Scientist: The target is a bacterial DsrE family protein: MKADLVAIVIRDPNNYWEGLRSGLGLGLEMIGAHVFVLGEVNMPEDRVEGYKENLEFLKDELEGNHYTDTQVNVDKWGFFEHMSVEDMAKKLPEYDVVIPF

The starting nanobody, numbered sequentially along its chain, is: EVQLLESGGGEVQPGGSLRLSCAASGFTFGIGLMSWYRQAPGKQREWVSIINRRGKTRYAESVKGRFTISRDNAKNTLYLQMSSLRAEDTAVYYCARVVLDDDDDDDPTLKIYWGQGTLVTVKP

This is the structural model for those sequences.
């Protein structure tokens, strides 16, 4: 399967790890991987700085982005961009593949 | 074990050109992302360019149009062709391999393997 732009949609915040791994792996193939998180993320505090560096690398160098409908995620970690569910629904048709978690 | 050995650094006049090489061993060369970074004296290491398995490339804005990353899979070698060199390009240049860390399913972080570096000096 050949895809240039992939959406990773995480509806269960306990699946953030698995969804993030998929996004990082696709990013290393230089496939645009955008992550959409619904609900509050559960992340160990001792890993936050490392993830922040990885996510900034993905966003700035590999054209990957992270979005969330939940302002707590934006405020707590700072690497998410807020996007309402309605705007996500309008954006998702732009992707070649949508992978739910 | 992953080994990356850079070469080709040296002194060059402003406006000149130089080609860096990075000999790679200990991994399947076509897997993962290969990149160049650089570190000027007293500054943090910064990203310069990346190339993936399929030959897609990206460049830092400061080098775009002047530097070209490439690779030769038959020789397991990564290259950085530098042209129109400026004093600001003076730095130690590092070859790097970026892969997803697969040793811990609960820690999906990128792992970066670094070479020893090669010095590029652009004369004032």
């Amino acid at each position: 399967m050949k895809a240039d732009l992939v959406a990773i949609v995480i509806r269960d915040p306990n699946n953030y790890w698995e969804g993030l791994r998929s996004g990082l792996g696709l990013g290393l193939e230089m496939i645009g991987a955008h992550v959409f998180v619904l609900g509050e993320v559960n992340m160990p505090e001792d890993r936050v700085e490392g993830y922040k560096e990885n996510l900034e690398f993905l966003k700035d160098e590999l054209e990957g982005n992270h979005y969330t409908d939940t302002q707590v995620n934006v405020d707590k970690w700072g690497f998410f961009e807020h996007m309402s569910v309605e705007d996500m629904a309008k954006k998702l048709p732009e992707y070649d593949v949508v992978i739910p978690f | 074990e992953v080994q990356l050995l850079e070469s080709g650094g040296g002194e060059v006049q402003p406006g000149g050109s130089l080609r860096l090489s990075c000999a790679a061993s200990g991994f399947t060369f076509g897997i993962g992302l290969m990149s160049w970074y650089r570190q000027a004296p007293g500054k943090q290491r910064e990203w310069v360019s990346i190339i993936n398995r399929r030959g897609k490339t990206r460049y830092a804005e400061s080098v775009k149009g002047r530097f070209t990353i490439s690779r030769d899979n038959a020789k397991n070698t990564l290259y950085l062709q530098m042209s129109s060199l400026r004093a600001e390009d003076t730095a130690v240049y590092y070859c790097a391999r970026v892969v997803l860390d697969d040793d811990d399913d609960d820690d999906p972080t990128l792992k970066i393997y670094w070479g020893q570096g090669t010095l590029v000096t652009v004369k004032p």

All structures and outcomes here are predictions, with no measurements behind them.

What does Leu100→Tyr in the binder's CDR3 do?

Colleague: Predicted affinity holds level, so the starting design remains the incumbent. Leucine touches target Leu24, whereas tyrosine lies against target Gly25 and Leu28 and hydrogen-bonds to the backbones of Arg21 and Gly25. Contacts with target Glu61 and Leu62 are lost elsewhere, perhaps offsetting the gains.

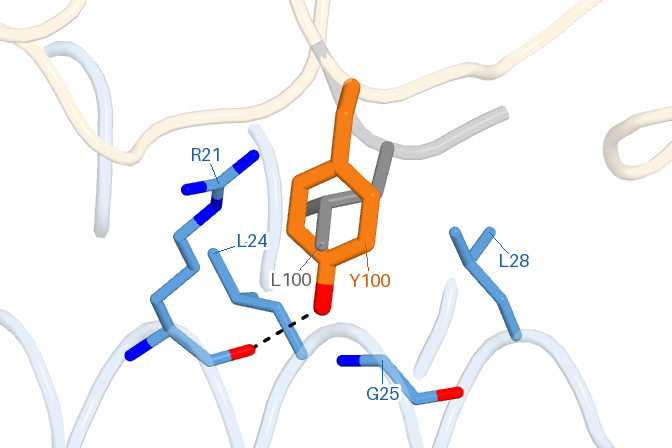
Leu100→Tyr, with the old side chain gray, the new one orange, and target Arg21, Leu24, Gly25 and Leu28 blue. The close-ups each come from a single predicted structure, whose polar contacts are dashed; only those that persist from model to model count as bonds in the text.

Scientist: And Thr109→Phe, in the same loop?

Colleague: It is expected to enhance affinity and becomes the incumbent. Both side chains meet target Tyr51, and binder Arg53 gains contact with target Glu29. A ring may cover this helical surface better, though the contacts leave the reason uncertain.

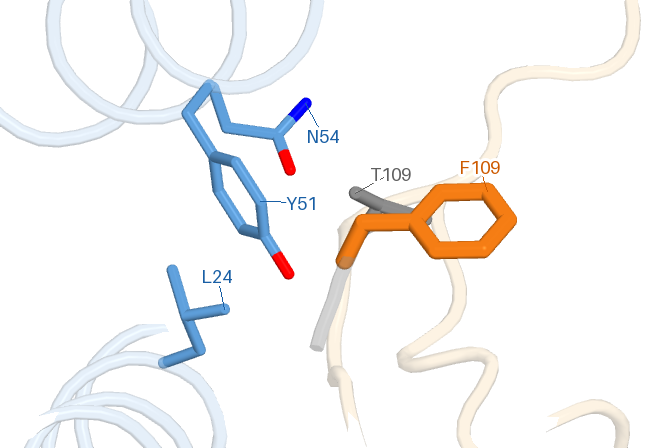
Thr109→Phe near target Leu24, Tyr51 and Asn54.

Scientist: What about Arg58→Lys in CDR2?

Colleague: The modelled interface is about as good, and arginine stays. Either cation forms a salt bridge with target Glu63 and a hydrogen bond to the backbone of Glu61.

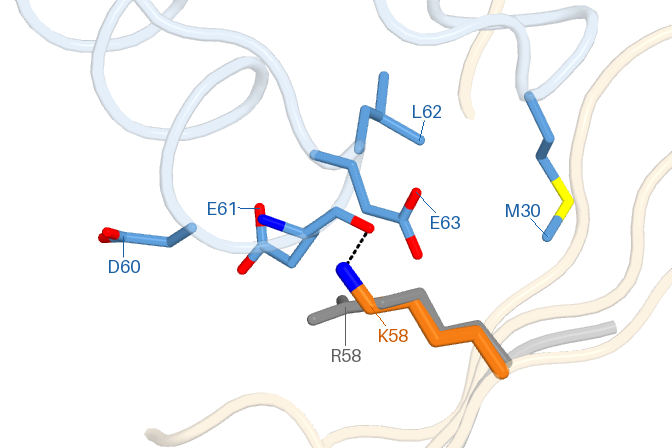
Arg58→Lys beside target Glu61, Leu62 and Glu63.

Scientist: How does Asp102→Glu in CDR3 fare?

Colleague: Predicted affinity hardly moves, so the swap is dropped. Aspartate forms a salt bridge with target Arg21, which the longer glutamate only grazes. That bridge therefore seems dispensable.

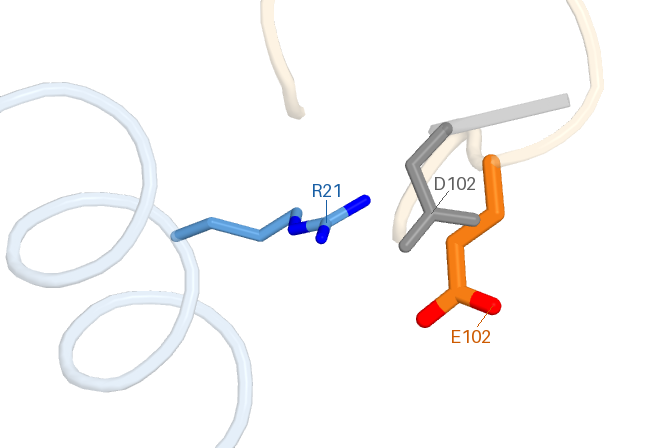
Asp102→Glu with target Arg21.

Scientist: And Asp102→Gln + Leu110→Thr, both in CDR3?

Colleague: Predicted affinity falls sharply, and the incumbent stands. Binder Leu110 nestles among target Leu24, Leu28, Asn54, Phe57 and Leu58, its backbone hydrogen-bonding to Asn54. The variant cannot be placed reliably, so its contacts are unknown. Small, polar threonine probably suits that greasy site poorly. Since losing the Asp102 bridge is tolerated with glutamate, position 110 is the likelier cause, but neither swap is isolated.

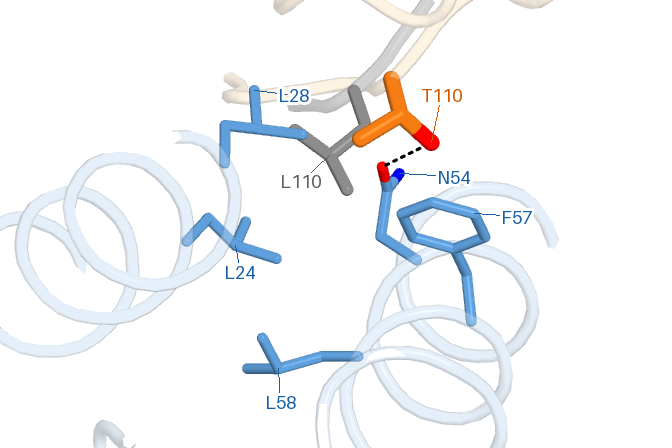
Leu110→Thr among target Leu24, Leu28, Asn54, Phe57 and Leu58.

Scientist: What happens with Lys56→Leu in CDR2?

Colleague: It is expected to neither help nor hurt, and lysine remains. Leucine still rests on target Met30 but cannot make lysine's hydrogen bond to that residue's backbone, suggesting the bond adds little.

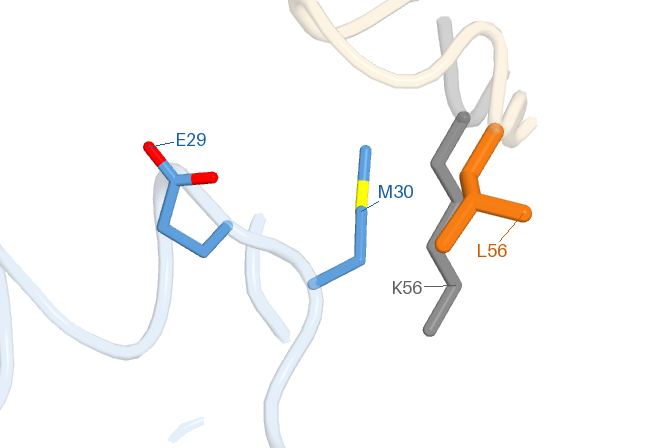
Lys56→Leu near target Glu29 and Met30.

Scientist: And Leu33→Tyr in CDR1?

Colleague: Predicted affinity is similar, so leucine stays. Tyrosine keeps contact with target Leu28 and adds a hydrogen bond to Glu29. However, binder Asn52 and Arg53 lose their contacts with Glu29, and binder Leu110 leaves target Leu28, so this looks like an even trade.

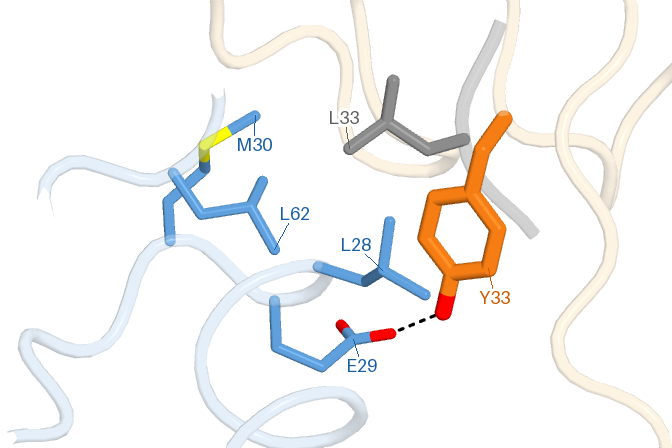
Leu33→Tyr beside target Leu28, Glu29, Met30 and Leu62.

Scientist: What about Asp106→Gly + Asp107→Tyr in CDR3?

Colleague: The modelled interface improves, making this variant the incumbent. Neither aspartate holds a steady contact. Now the glycine backbone hydrogen-bonds to target Arg21, while tyrosine lies against target Trp17, Pro44 and Arg47. Binder Asp103 also gains a salt bridge with Arg47. Glycine may let the loop bend while the ring covers nonpolar surface, but the credit belongs to the pair.

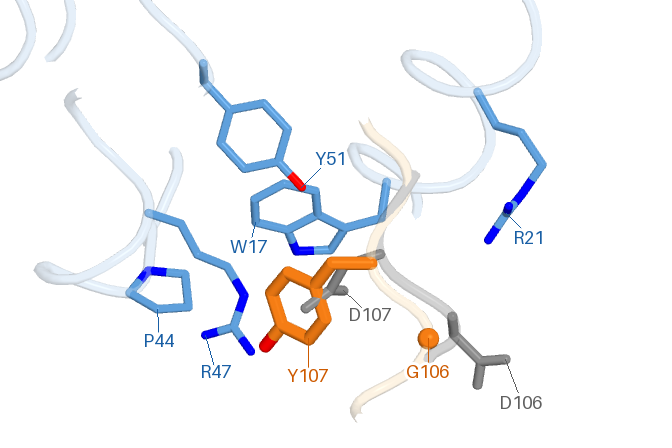
Asp106→Gly + Asp107→Tyr with target Trp17, Arg21, Pro44 and Arg47.

Scientist: How about Val98→Ile, early in CDR3?

Colleague: No real change in affinity is predicted, and valine is retained. It touches target Leu28 and Phe57, whereas isoleucine, despite its extra carbon, meets only Phe57 here.

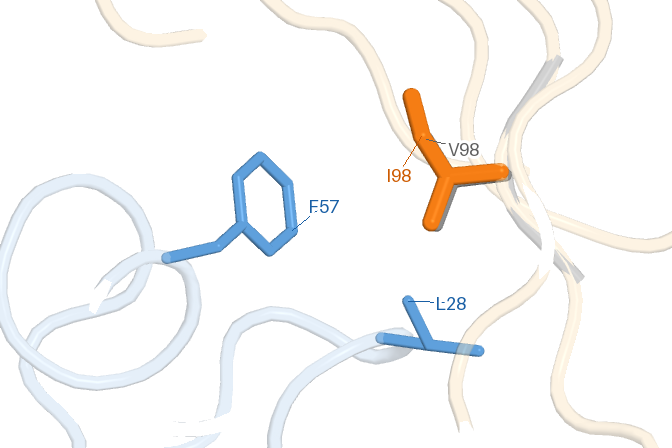
Val98→Ile near target Leu28 and Phe57.

Scientist: And Arg54→Asn in CDR2?

Colleague: Predicted affinity stays about level, leaving the incumbent in place. Arginine's salt bridge with target Glu29 gives way to a glancing contact. Water may compete for those charges, making the bridge worth little.

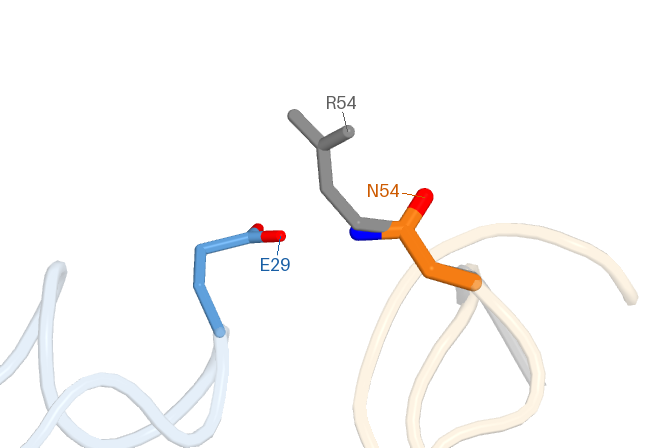
Arg54→Asn with target Glu29.

Scientist: What does Val98→Ile + Asp103→Ser do?

Colleague: The pair is expected to be neutral and is not kept. Isoleucine touches target Leu28 and Phe57, as valine does. Serine replaces the salt bridge to target Arg47 with a hydrogen bond, so a neutral polar partner appears adequate.

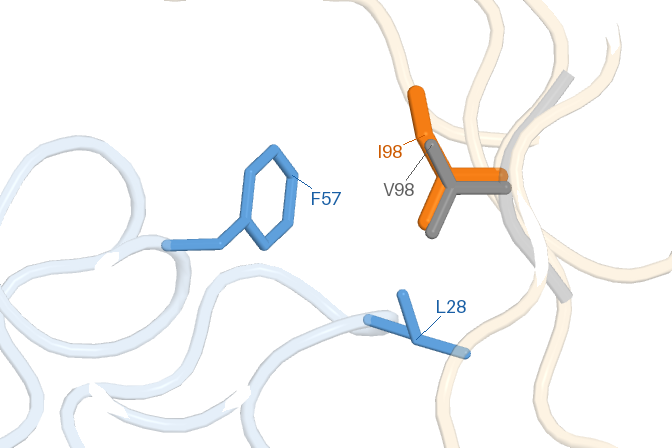
Val98→Ile against target Leu28 and Phe57.

Scientist: And Tyr107→Trp + Phe109→Asn in CDR3?

Colleague: Together they are expected to reduce affinity, so both are discarded. Tryptophan keeps tyrosine's partners and adds target Met43. Phenylalanine only brushes target Leu24, Tyr51 and Asn54 in the incumbent, and asparagine loses the touch on Tyr51. Binder Pro108 also loses its backbone hydrogen bond to Tyr51, and binder Arg58 its salt bridge to target Glu63. The binder may sit differently, and either swap could be responsible.

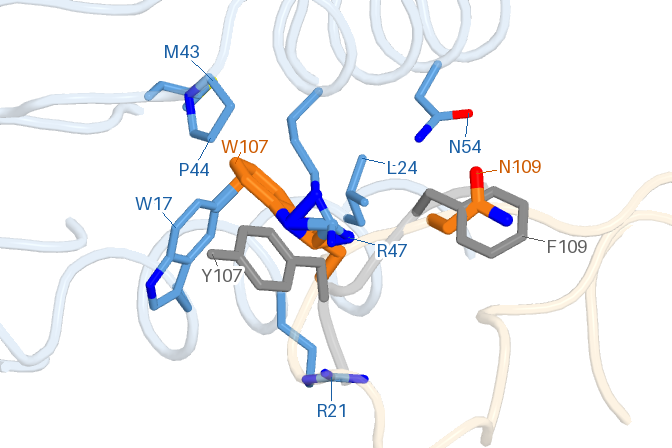
Tyr107→Trp + Phe109→Asn among target Trp17, Leu24, Met43, Pro44, Arg47 and Asn54.

Scientist: What about Ile112→Phe, late in CDR3?

Colleague: Predicted affinity rises, and the swap joins the incumbent. Isoleucine has no stable contact, but phenylalanine reaches target Phe57. Its longer, aromatic side chain plausibly extends the hydrophobic cluster that binder Val98 and Leu110 form around that ring.

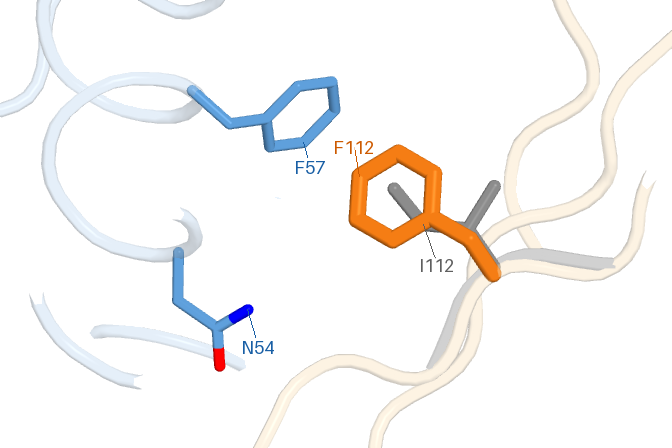
Ile112→Phe beside target Asn54 and Phe57.

Scientist: How does Val98→Ile fare with binder Phe112 present?

Colleague: The modelled interface is comparable, so valine stays. Both side chains contact target Leu28 and Phe57. Binder Leu33 picks up target Met30 and Phe57, without evident benefit.

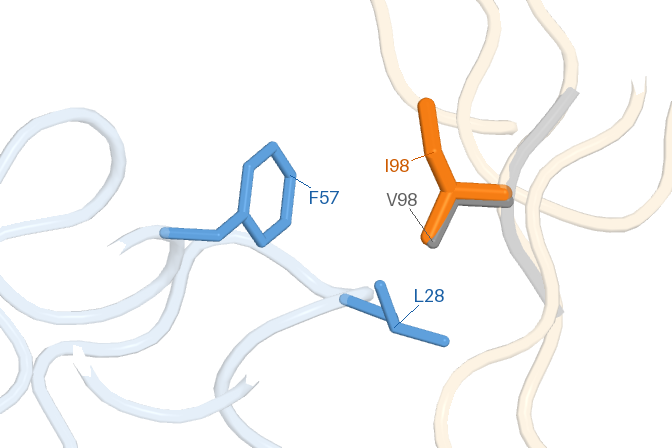
Val98→Ile with target Leu28 and Phe57.

Scientist: And Asn52→Gly in CDR2?

Colleague: Little changes in predicted affinity, and asparagine is kept. Glycine gives up the hydrogen bond to target Glu29's backbone and most contact with Met30. New contacts from binder Ile50 to target Glu61 and binder Asp103 to target Arg47 may compensate.

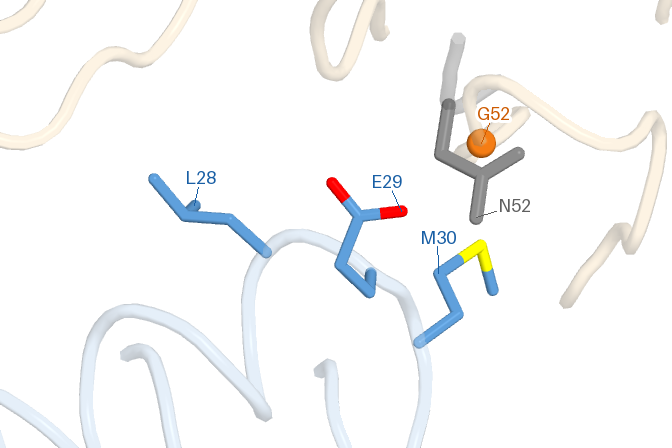
Asn52→Gly near target Leu28, Glu29 and Met30.

Scientist: What about Arg58→Lys + Val98→Ile?

Colleague: Expected affinity is much the same, so neither carries forward. Lysine preserves the bonds to target Glu63 and the Glu61 backbone, and isoleucine still meets target Leu28 and Phe57. These conservative swaps seem as neutral together as apart.

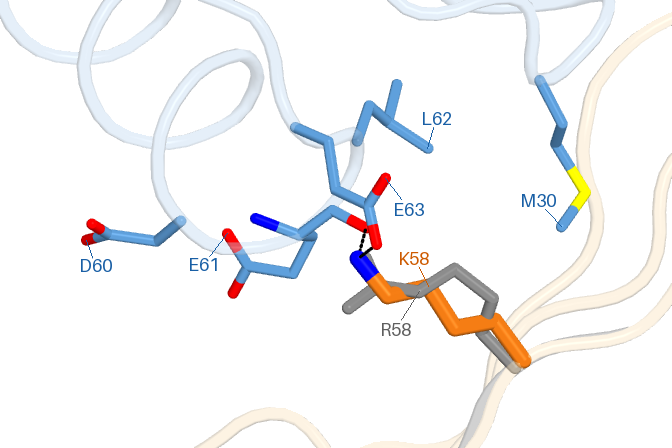
Arg58→Lys near target Glu61, Leu62 and Glu63.

Scientist: Which design is best overall?

Colleague: The one carrying Asp106→Gly + Asp107→Tyr + Thr109→Phe + Ile112→Phe, all in CDR3: EVQLLESGGGEVQPGGSLRLSCAASGFTFGIGLMSWYRQAPGKQREWVSIINRRGKTRYAESVKGRFTISRDNAKNTLYLQMSSLRAEDTAVYYCARVVLDDDDDGYPFLKFYWGQGTLVTVKP

Its predicted affinity is far above the starting design's, though confidence in the modelled interface is moderate.

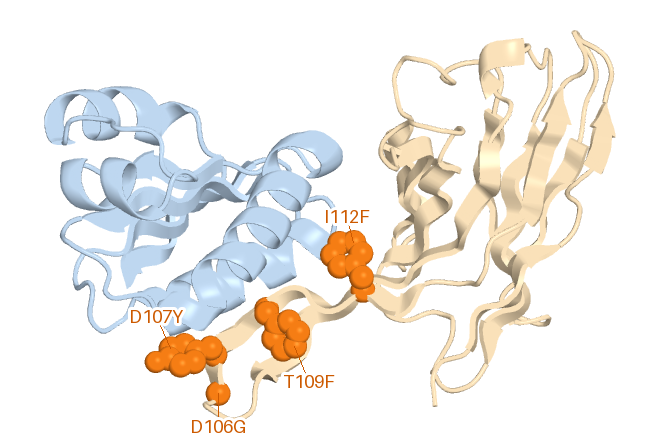
The final complex, with the target pale blue, the binder pale orange, and side chains differing from the start as orange spheres.

Scientist: So what does this target want from a binder?

Colleague: The predictions favor hydrophobic coverage of its helices by CDR3. Binder Leu110 sits centrally, Phe112 meets target Phe57, and either valine or isoleucine serves at binder position 98. Binder Tyr107 and Pro108 cover target Trp17, with glycine favored before them and phenylalanine after.

Around that core, acidic CDR3 residues face target Arg21 and Arg47, while basic CDR2 residues face target Glu29 and Glu63. Several of these polar contacts appear individually expendable, and either arginine or lysine suits binder position 58.

The predictions argue against small polar residues at binder positions 109 and 110, although both warnings come from paired swaps. Extra bulk at binder positions 33, 98 and 100, which already touch the target, brings no expected gain. Aromatic rings look more promising where they reach nonpolar surface from positions that previously held no steady contact.